# Designing a minibinder against peptidyl-prolyl cis-trans isomerase

The target is peptidyl-prolyl cis-trans isomerase: MPQESAPAPQEPQKPGSVSEVLGDRKPPKIEKPAGDPPAELKIEDEIVGEGAEAKAGDVLTVHYSGVAWSTGEEFDSSWPREPFQFVLGRGMVIEGWDEGLLGMKVGGRRRIIIPPQLGYGPAGAGDAIGPNETLIFVCDLVAAQPM

The starting minibinder: QEEELEEIFKKGELPEEAQEIVKFWVSMGYDFEAVEVEFDGETKYAIKLFKPDYPDLEIFKVGDDYKFLNPI

Here is the predicted structure of the unmutated complex.
């Protein structure tokens, strides 16, 4: 999904805000998992950021890659396009994101493994995500700021 | 435009938190309109936020709270 950075209170021009926060960071490599998926949300910081800590109600700007547990196949990524924006903790995204990204620091990279009940459940999502699928996301937090 | 939005907020009985989200997305250039959506077998009065090349957001009252129709 293409999207522009939020225009909210960016007085200075903000060319390459992704590169200012993440440097030359590359899309994550997400290995095919082995064994049974965890029954509950699993959170692992691969890189701990040095910036602001994400709180419920903040507008987050995130680069992400998502992989289905059962196949190891990537079903979506923002890296070829713009980072994604949403309000944390408000149900704009699946529960696994609202829970899993809480407390993440800007500049970090976090791996979250989302069981189906915190993802797309029995219904799945379109052709890409089947029923009762466990999701692996690796998210890089570009910005976290109040509305 | 602001008067129209406030009338939609009142008719939809949106909680203040949902109103703040809507106002923020409108300030980023999203358009809005009142729509009817189906949720749990009921027709709901919702506010649709939309912008070319971005996904639509539909927000409506549930109890004393609110929900987005299809979480992204």
């Amino acid at each position: 999904m293409p999207q522009e950075s939020a225009p909210a209170p960016q007085e200075p021009q903000k060319p390459g805000s992704v590169s200012e926060v993440l440097g030359d960071r590359k899309p994550p490599k997400i290995e095919k998992p082995a064994g049974d998926p965890p029954a509950e949300l699993k959170i692992e910081d691969e890189i701990v950021g040095e910036g602001a800590e994400a709180k419920a109600g903040d507008v987050l700007t995130v680069h992400y890659s998502g992989v289905a547990w059962s196949t190891g196949e990537e079903f979506d990524s923002s890296w070829p396009r713009e980072p994604f924006q949403f309000v944390l903790g408000r149900g704009m995204v699946i529960e696994g994101w609202d829970e899993g990204l809480l407390g993440m620091k800007v500049g970090g990279r976090r791996r979250i493994i989302i069981p189906p009940q915190l993802g797309y459940g029995p219904a799945g999502a379109g052709d890409a995500i089947g029923p009762n699928e466990t999701l692996i996301f690796v998210c890089d937090l570009v910005a976290a700021q109040p509305m | 435009q602001e008067e129209e939005l406030e009338e939609i907020f009142k008719k939809g009985e949106l909680p203040e938190e949902a109103q703040e989200i809507v106002k923020f997305w409108v300030s980023m250039g999203y358009d809005f309109e009142a729509v009817e959506v189906e949720f749990d077998g009921e027709t709901k009065y919702a506010i649709k936020l939309f912008k070319p090349d971005y996904p639509d957001l539909e927000i409506f009252k549930v109890g004393d709270d609110y929900k987005f129709l299809n979480p992204i």

All structures and binding effects described here are computed predictions, not measurements.

## Helix 2 and strand 3

What happens if the binder's Glu17 goes to Trp and Phe24 to Ile? In the starting design, our first baseline, both sit on helix 2: Glu17 forms a salt bridge with the target's Arg90, and Phe24 rests against its Val59 and Met147. Predicted binding is much weaker, and the mutant has no reliable docked position. Losing the charge pair is a plausible cause, though the two mutations cannot be separated.

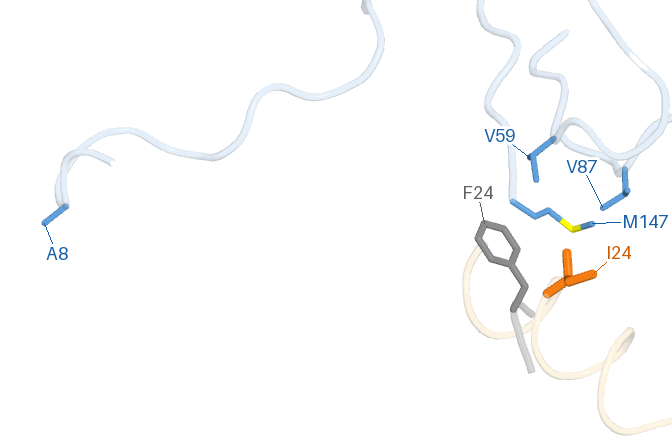
Phe24 to Ile near the target's Val59, Val87 and Met147, with the old side chain gray, the new one orange and target residues blue. Here and below, any dashes link polar atoms that lie close in one sampled model; only those that persist from model to model count as bonds in the text.

How does the binder fare with Tyr54 to Met and Leu57 to Ala? Tyr54, in a loop, only grazes the target's Glu4, while Leu57 on strand 3 packs against the target's Met92. The modelled interaction gets weaker. Met54 finds the target's Phe84, but the binder shifts and its Trp25 leaves the target's Val87. Ala57 makes no lasting contact, probably being too short to reach Met92.

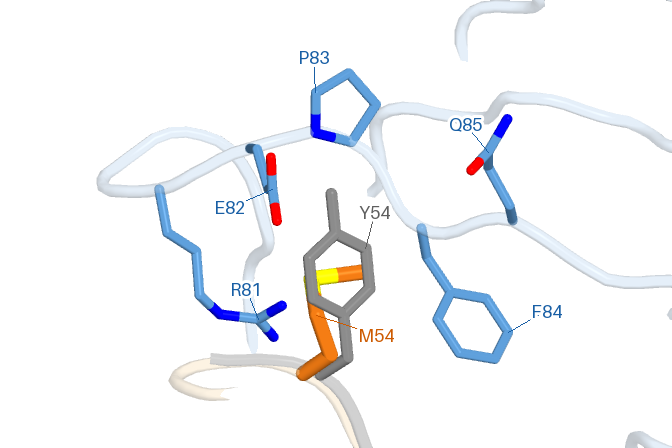
Tyr54 to Met beside target residues Arg81 to Gln85, with the old binder laid onto the new pose.

## Strand 4 and the C-terminal tail

What about Phe68 to Tyr with Ile72 to Leu? Phe68 on strand 4 lies against the target's Gly91 and Met92. Ile72, the last residue, touches the target's Phe84 and shares a backbone hydrogen bond with Met92. The pair is predicted to be highly damaging, leaving no trustworthy binding pose. An added hydroxyl or a relocated branch may spoil a close fit, but there are no dependable contacts to confirm this.

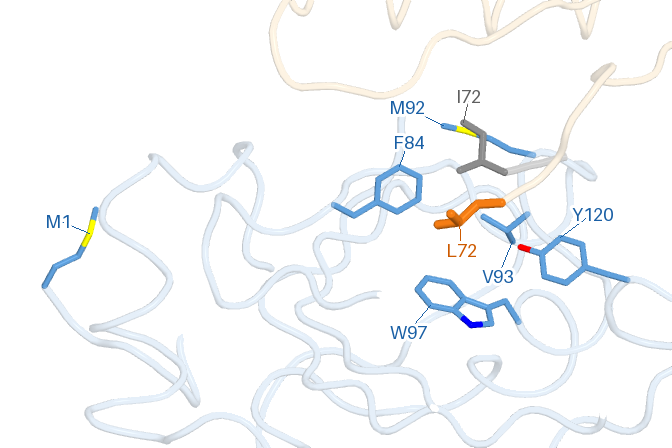
Ile72 to Leu among the target's Phe84, Met92, Val93, Trp97 and Tyr120.

What follows from Glu17 to Arg and Ile72 to Asn? These alter the binder's partners for the target's Arg90 and Phe84, respectively. Predicted binding falls sharply, again without a credible pose. Arg17 would put like charges together, and Asn72 would offer a polar amide to an aromatic ring, so either could be responsible.

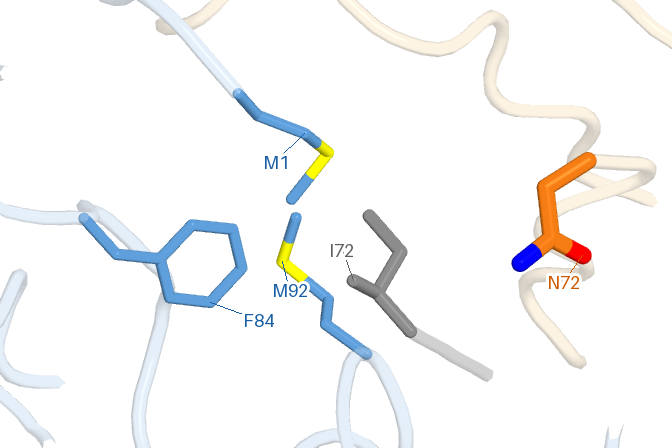
Ile72 to Asn near the target's Phe84 and Met92, with the mutant laid onto the earlier design's pose.

What do Met28 to Leu and Pro71 to Lys do? Met28 on helix 2 brushes the target's Pro7 and Gln85, and Pro71 in the tail packs against its Val93. The mutant is predicted to boost binding and becomes the baseline. Leu28 still only skims Gln85. Lys71 lies along the target's Met92 and Val93, hydrogen-bonds to the backbone of Gly91, and bonds through its own backbone to Tyr120. The binder's Ile72 gives up its hydrogen bond with Met92 but gains the target's Tyr64, Trp97 and Phe137. Replacing the rigid proline may let the tail settle into this aromatic pocket, although Leu28 could also contribute.

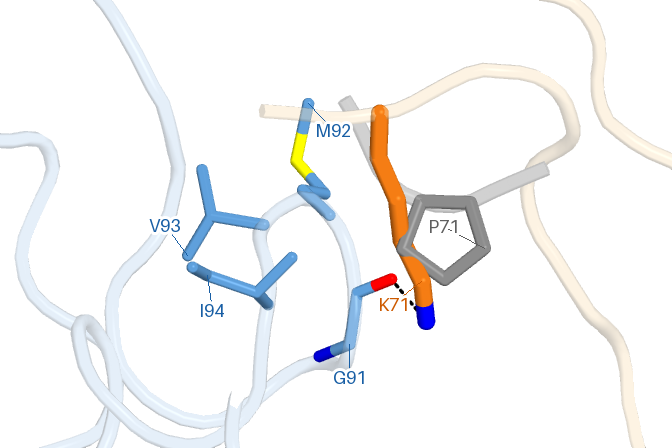
Pro71 to Lys alongside the target's Gly91, Met92, Val93 and Ile94.

## Helix 2 and the loop before strand 3

How do Ile21 to Leu and Leu28 to Val affect the helix? Ile21 packs against the target's Arg90 and Met147, while Leu28 is at the edge of its Gln85. The modelled interface deteriorates. Leu21 keeps both partners and adds the target's Val87, and Val28 remains marginal. The binder's Phe24 gains Val87 as Trp25 loses it, and Asp53 and Tyr54 reach the target's Arg81. These contacts do not readily explain the decline.

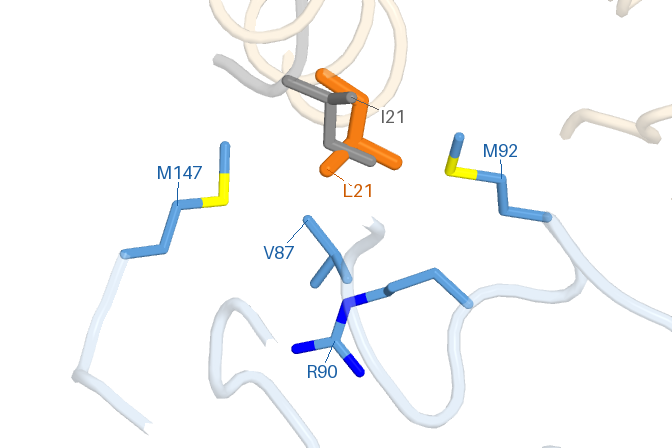
Ile21 to Leu with the target's Val87, Arg90, Met92 and Met147.

What if Asp53 goes to Gly and Tyr54 to Gln? In the baseline, Asp53 has no consistent partner and Tyr54 leans on the target's Glu82. Predicted binding is stronger, and both mutations are carried forward. Gln54 hydrogen-bonds to the backbone of the target's Pro83, while Gly53 lightly touches Arg81. An amide suits an exposed backbone group, and glycine may help the loop bend to present it.

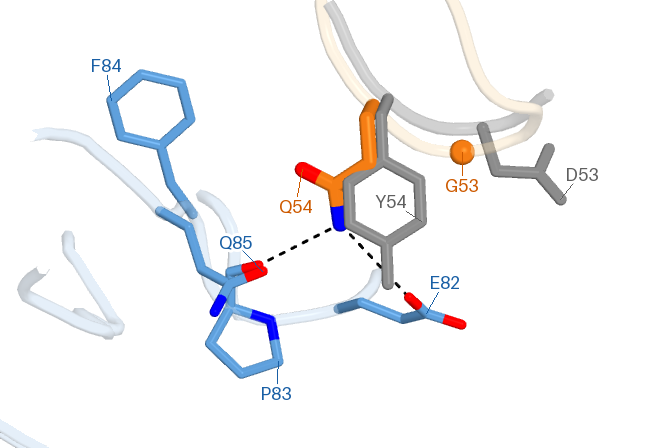
Tyr54 to Gln and Asp53 to Gly beside the target's Glu82, Pro83, Phe84 and Gln85.

What comes of Gln54 to Phe and Leu57 to Gln? Gln54 supplies the bond to the target's Pro83, and Leu57 covers its Met92. This is predicted to diminish binding greatly. Phe54 packs against the target's Glu82 and Phe84 but cannot make the hydrogen bond, and Gln57 scarcely reaches Phe84 or Met92. Helix contacts rearrange too, with the binder's Trp25 losing the target's Gln85 and Val87. Each site probably now has the wrong polarity for its partner.

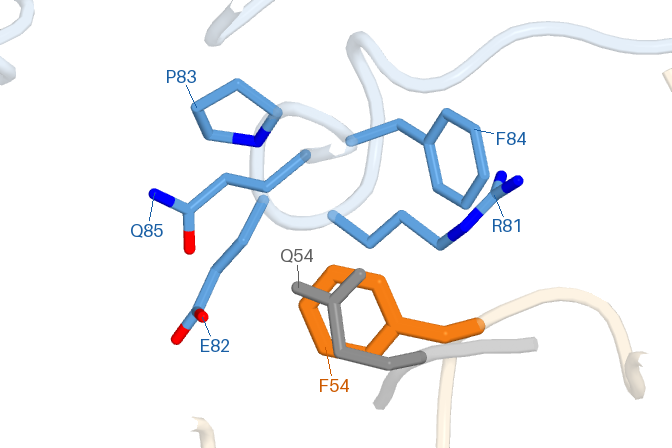
Gln54 to Phe next to target residues Arg81 to Gln85.

## Around the target's Arg90 to Val93

What is the effect of Ile21 to Thr and Lys71 to Leu? Ile21 now contacts the target's Arg90, Met92 and Met147, while Lys71 engages Gly91, Met92, Val93 and Tyr120. The modelled interaction gets far weaker. Thr21 hydrogen-bonds to Arg90 but loses the nonpolar packing, and Leu71 retains only a faint touch on Tyr120. One new polar contact seems poor compensation for those losses.

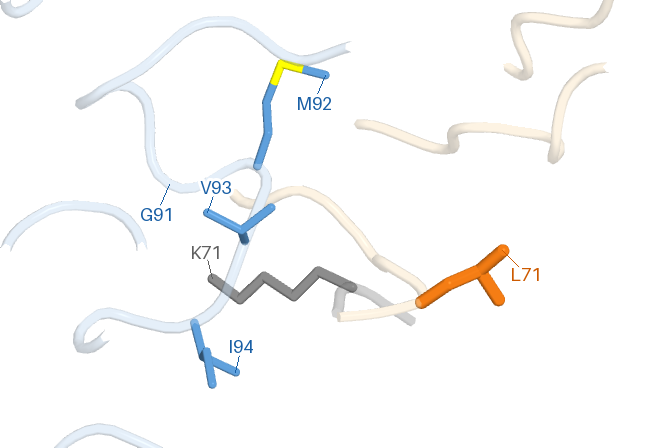
Lys71 to Leu near the target's Gly91, Met92, Val93 and Ile94.

How do Gln54 to Leu and Lys71 to Arg compare with the baseline? The old side chains hydrogen-bond to the target's backbone at Pro83 and Gly91, respectively. Predicted binding is weaker. Leu54 has no stable contact, and the neighbouring Pro55 comes off the target's Phe84. Arg71 keeps Met92 and Tyr120 but loses Gly91 and Val93, suggesting that positive charge alone does not reproduce lysine's fit.

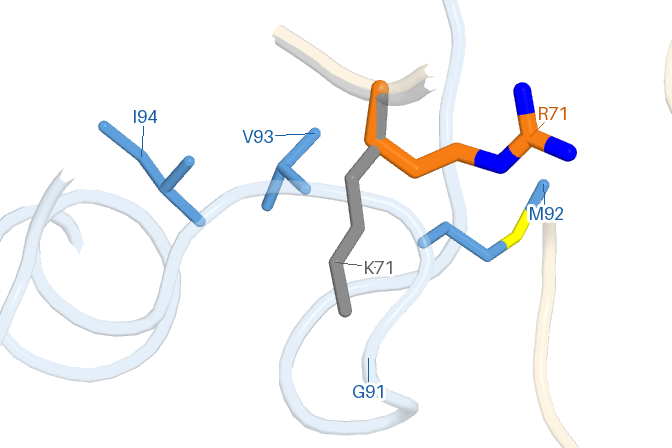
Lys71 to Arg by the target's Gly91, Met92, Val93 and Ile94.

## The face of helix 2 and its flanking contacts

What happens with Phe24 to Trp and Pro55 to Tyr? Phe24 sits against the target's Val59 and Met147, and Pro55, in the loop, against its Phe84. The modelled interface deteriorates severely. Trp24 keeps the same partners, while Tyr55 retains Phe84 and adds a hydrogen bond to the target's Asp76. The backbone bond to Tyr120 passes from the binder's Lys71 to Ile72. The contacts offer no clear explanation, though extra bulk or lost loop rigidity might matter.

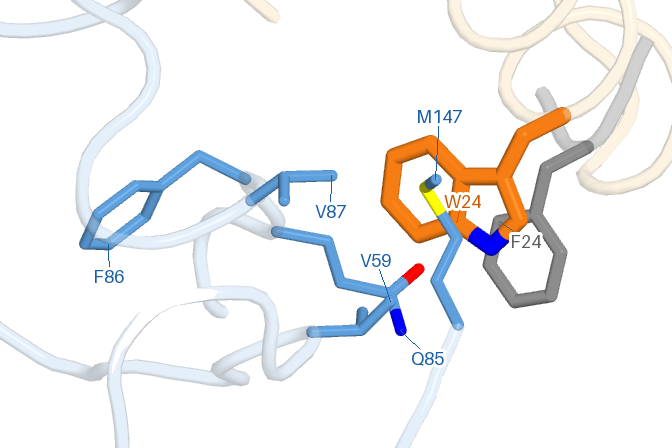
Phe24 to Trp with the target's Val59, Gln85, Phe86, Val87 and Met147.

What if two positions revert, Leu28 to Met and Gln54 to Tyr? Leu28 is just within reach of the target's Gln85, and Gln54 bonds to its Pro83. The reversion is predicted to diminish binding. The binder shifts, Met28 meets the target's Pro9, and Tyr54 only grazes Glu82. Since Gly53 and Lys71 remain, this suggests that Leu28, Gln54 or both contribute in their own right.

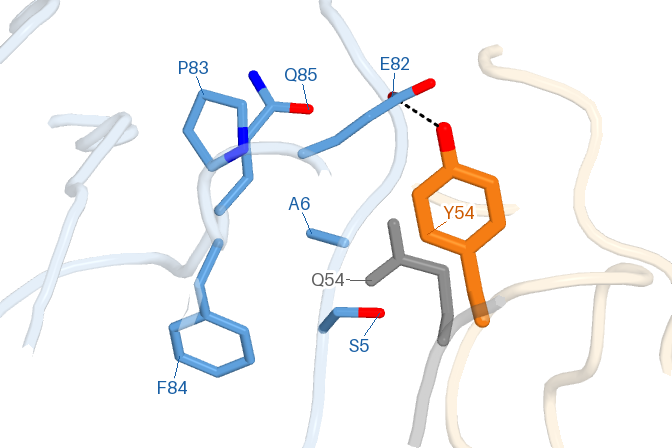
Gln54 to Tyr near the target's Ser5, Ala6 and Glu82 to Gln85.

How about Phe24 to Tyr and Tyr66 to Glu? Phe24 contacts the target's Val59 and Met147, and Tyr66 on strand 4 brushes its Arg90. The pair is predicted to be tolerated, with binding about unchanged, so the baseline stays. Tyr24 preserves the packing, and Glu66 forms a salt bridge with Arg90. That bridge may add little because exposed charges are already well solvated by water.

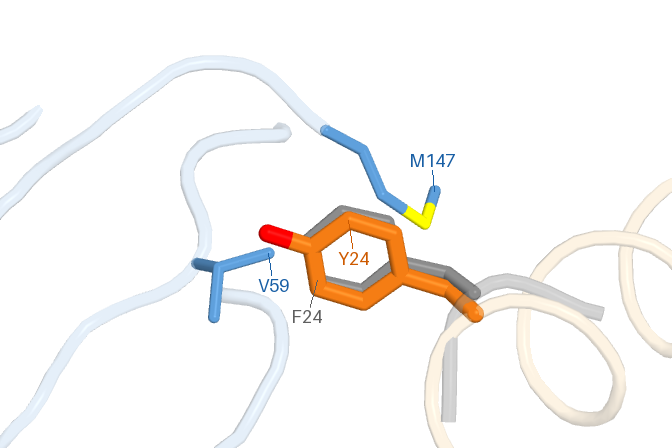
Phe24 to Tyr against the target's Val59 and Met147.

What results from Phe24 to Val and Trp25 to Met? Phe24 packs against the target's Val59 and Met147, while Trp25 spreads over its Val59, Gln85, Phe86, Val87 and Met92. Predicted binding is much stronger, making this mutant the baseline. Val24 keeps only Met147, and Met25 only Met92. The binder's Ile21 loses Met147, but Glu17 packs against the target's Arg90, Leu28 against Gln85, and Tyr66 hydrogen-bonds to the backbone of Arg90. Removing both rings may let the surrounding residues seat better, though neither mutation can be credited alone.

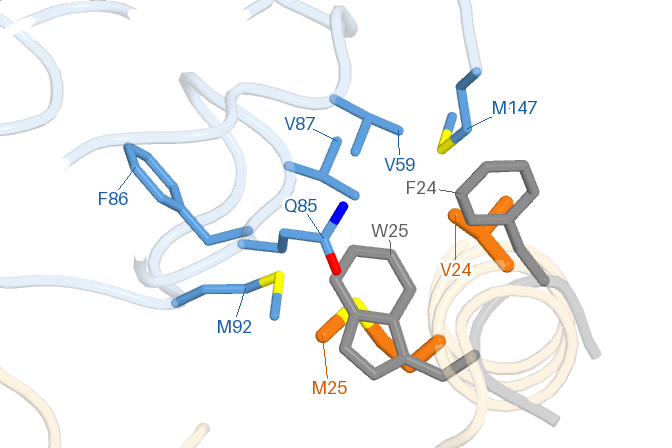
Trp25 to Met and Phe24 to Val facing the target's Val59, Gln85, Phe86, Val87, Met92 and Met147.

## The residues surrounding the target's Met92

What do Met25 to Thr and Phe68 to Leu bring? Both old side chains press against the target's Met92. The mutations are predicted to be very damaging. Leu68 still packs there, but Thr25 hardly reaches it. The binder's Asn70 gains hydrogen bonds to the target's Gly91 and Met92 backbone, while Lys71 loses its hold on both residues. Smaller side chains probably leave Met92 poorly enclosed and unsettle the tail.

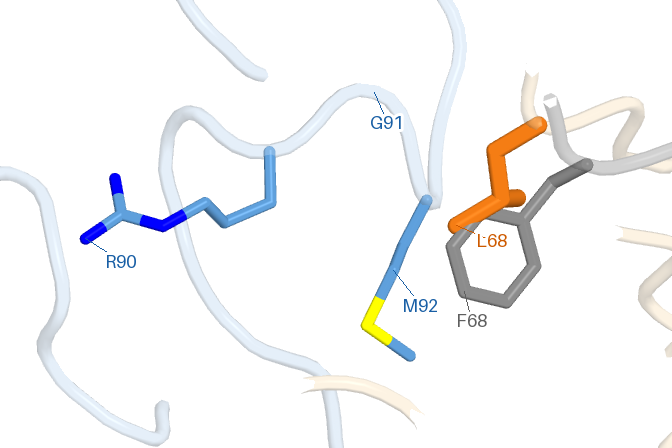
Phe68 to Leu beside the target's Arg90, Gly91 and Met92.

And what of Phe68 to His with Lys71 to Met? Phe68 covers the target's Met92, and Lys71 runs along Gly91 to Val93 and bonds to Tyr120. The modelled interaction gets much weaker. His68 touches Gly91 and Met92, but Met71 keeps only its backbone bond to Tyr120. Methionine lacks the amino group that bonded to Gly91, and histidine is likely a poorer, more polar partner for Met92.

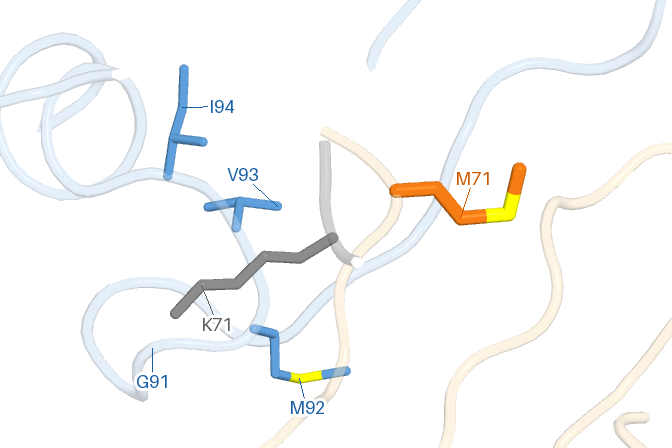
Lys71 to Met near the target's Gly91, Met92, Val93 and Ile94.

## What this target wants

The best design carries Phe24 to Val, Trp25 to Met, Met28 to Leu, Asp53 to Gly, Tyr54 to Gln and Pro71 to Lys. Its modelled interface is confident, and its predicted binding is far stronger than the starting design's.

Its sequence: QEEELEEIFKKGELPEEAQEIVKVMVSLGYDFEAVEVEFDGETKYAIKLFKPGQPDLEIFKVGDDYKFLNKI

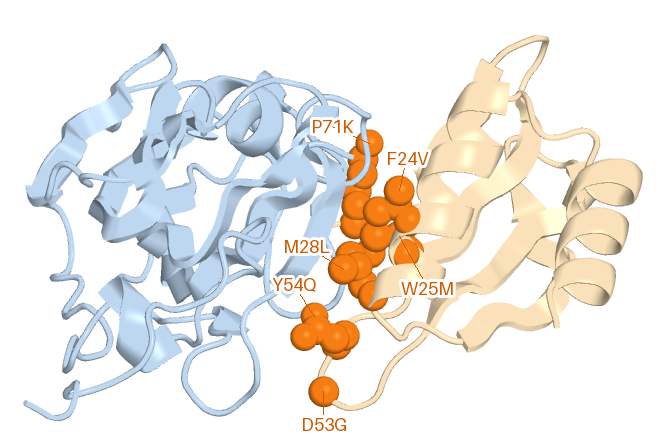
The whole final complex, with the target pale blue, the binder pale orange and side chains that differ from the start as orange spheres.

Because the mutations came in pairs, single-position preferences are inferences. The predictions favor nonpolar side chains around the target's Met92, supplied by the binder's Ile21, Met25 and Phe68, with leucine retained at 57. They favor an acidic residue at 17 opposite the target's Arg90, and Ile72 in the pocket of Tyr64, Phe84, Trp97 and Phe137.

They also favor side chains that reach the target's backbone: Lys71 to Gly91, Tyr66 to Arg90, and Gln54 to Pro83, in a loop flanked by Gly53 and Pro55. On helix 2, the preferred combination is a compact Val24 against the target's Met147, a flexible Met25, and Leu28 against its Gln85.

The predictions argue against pairing large rings at 24 and 25, shortening or polarizing the side chains around Met92, reversing the charge at 17, and replacing Gln54 or Lys71 with nonpolar residues.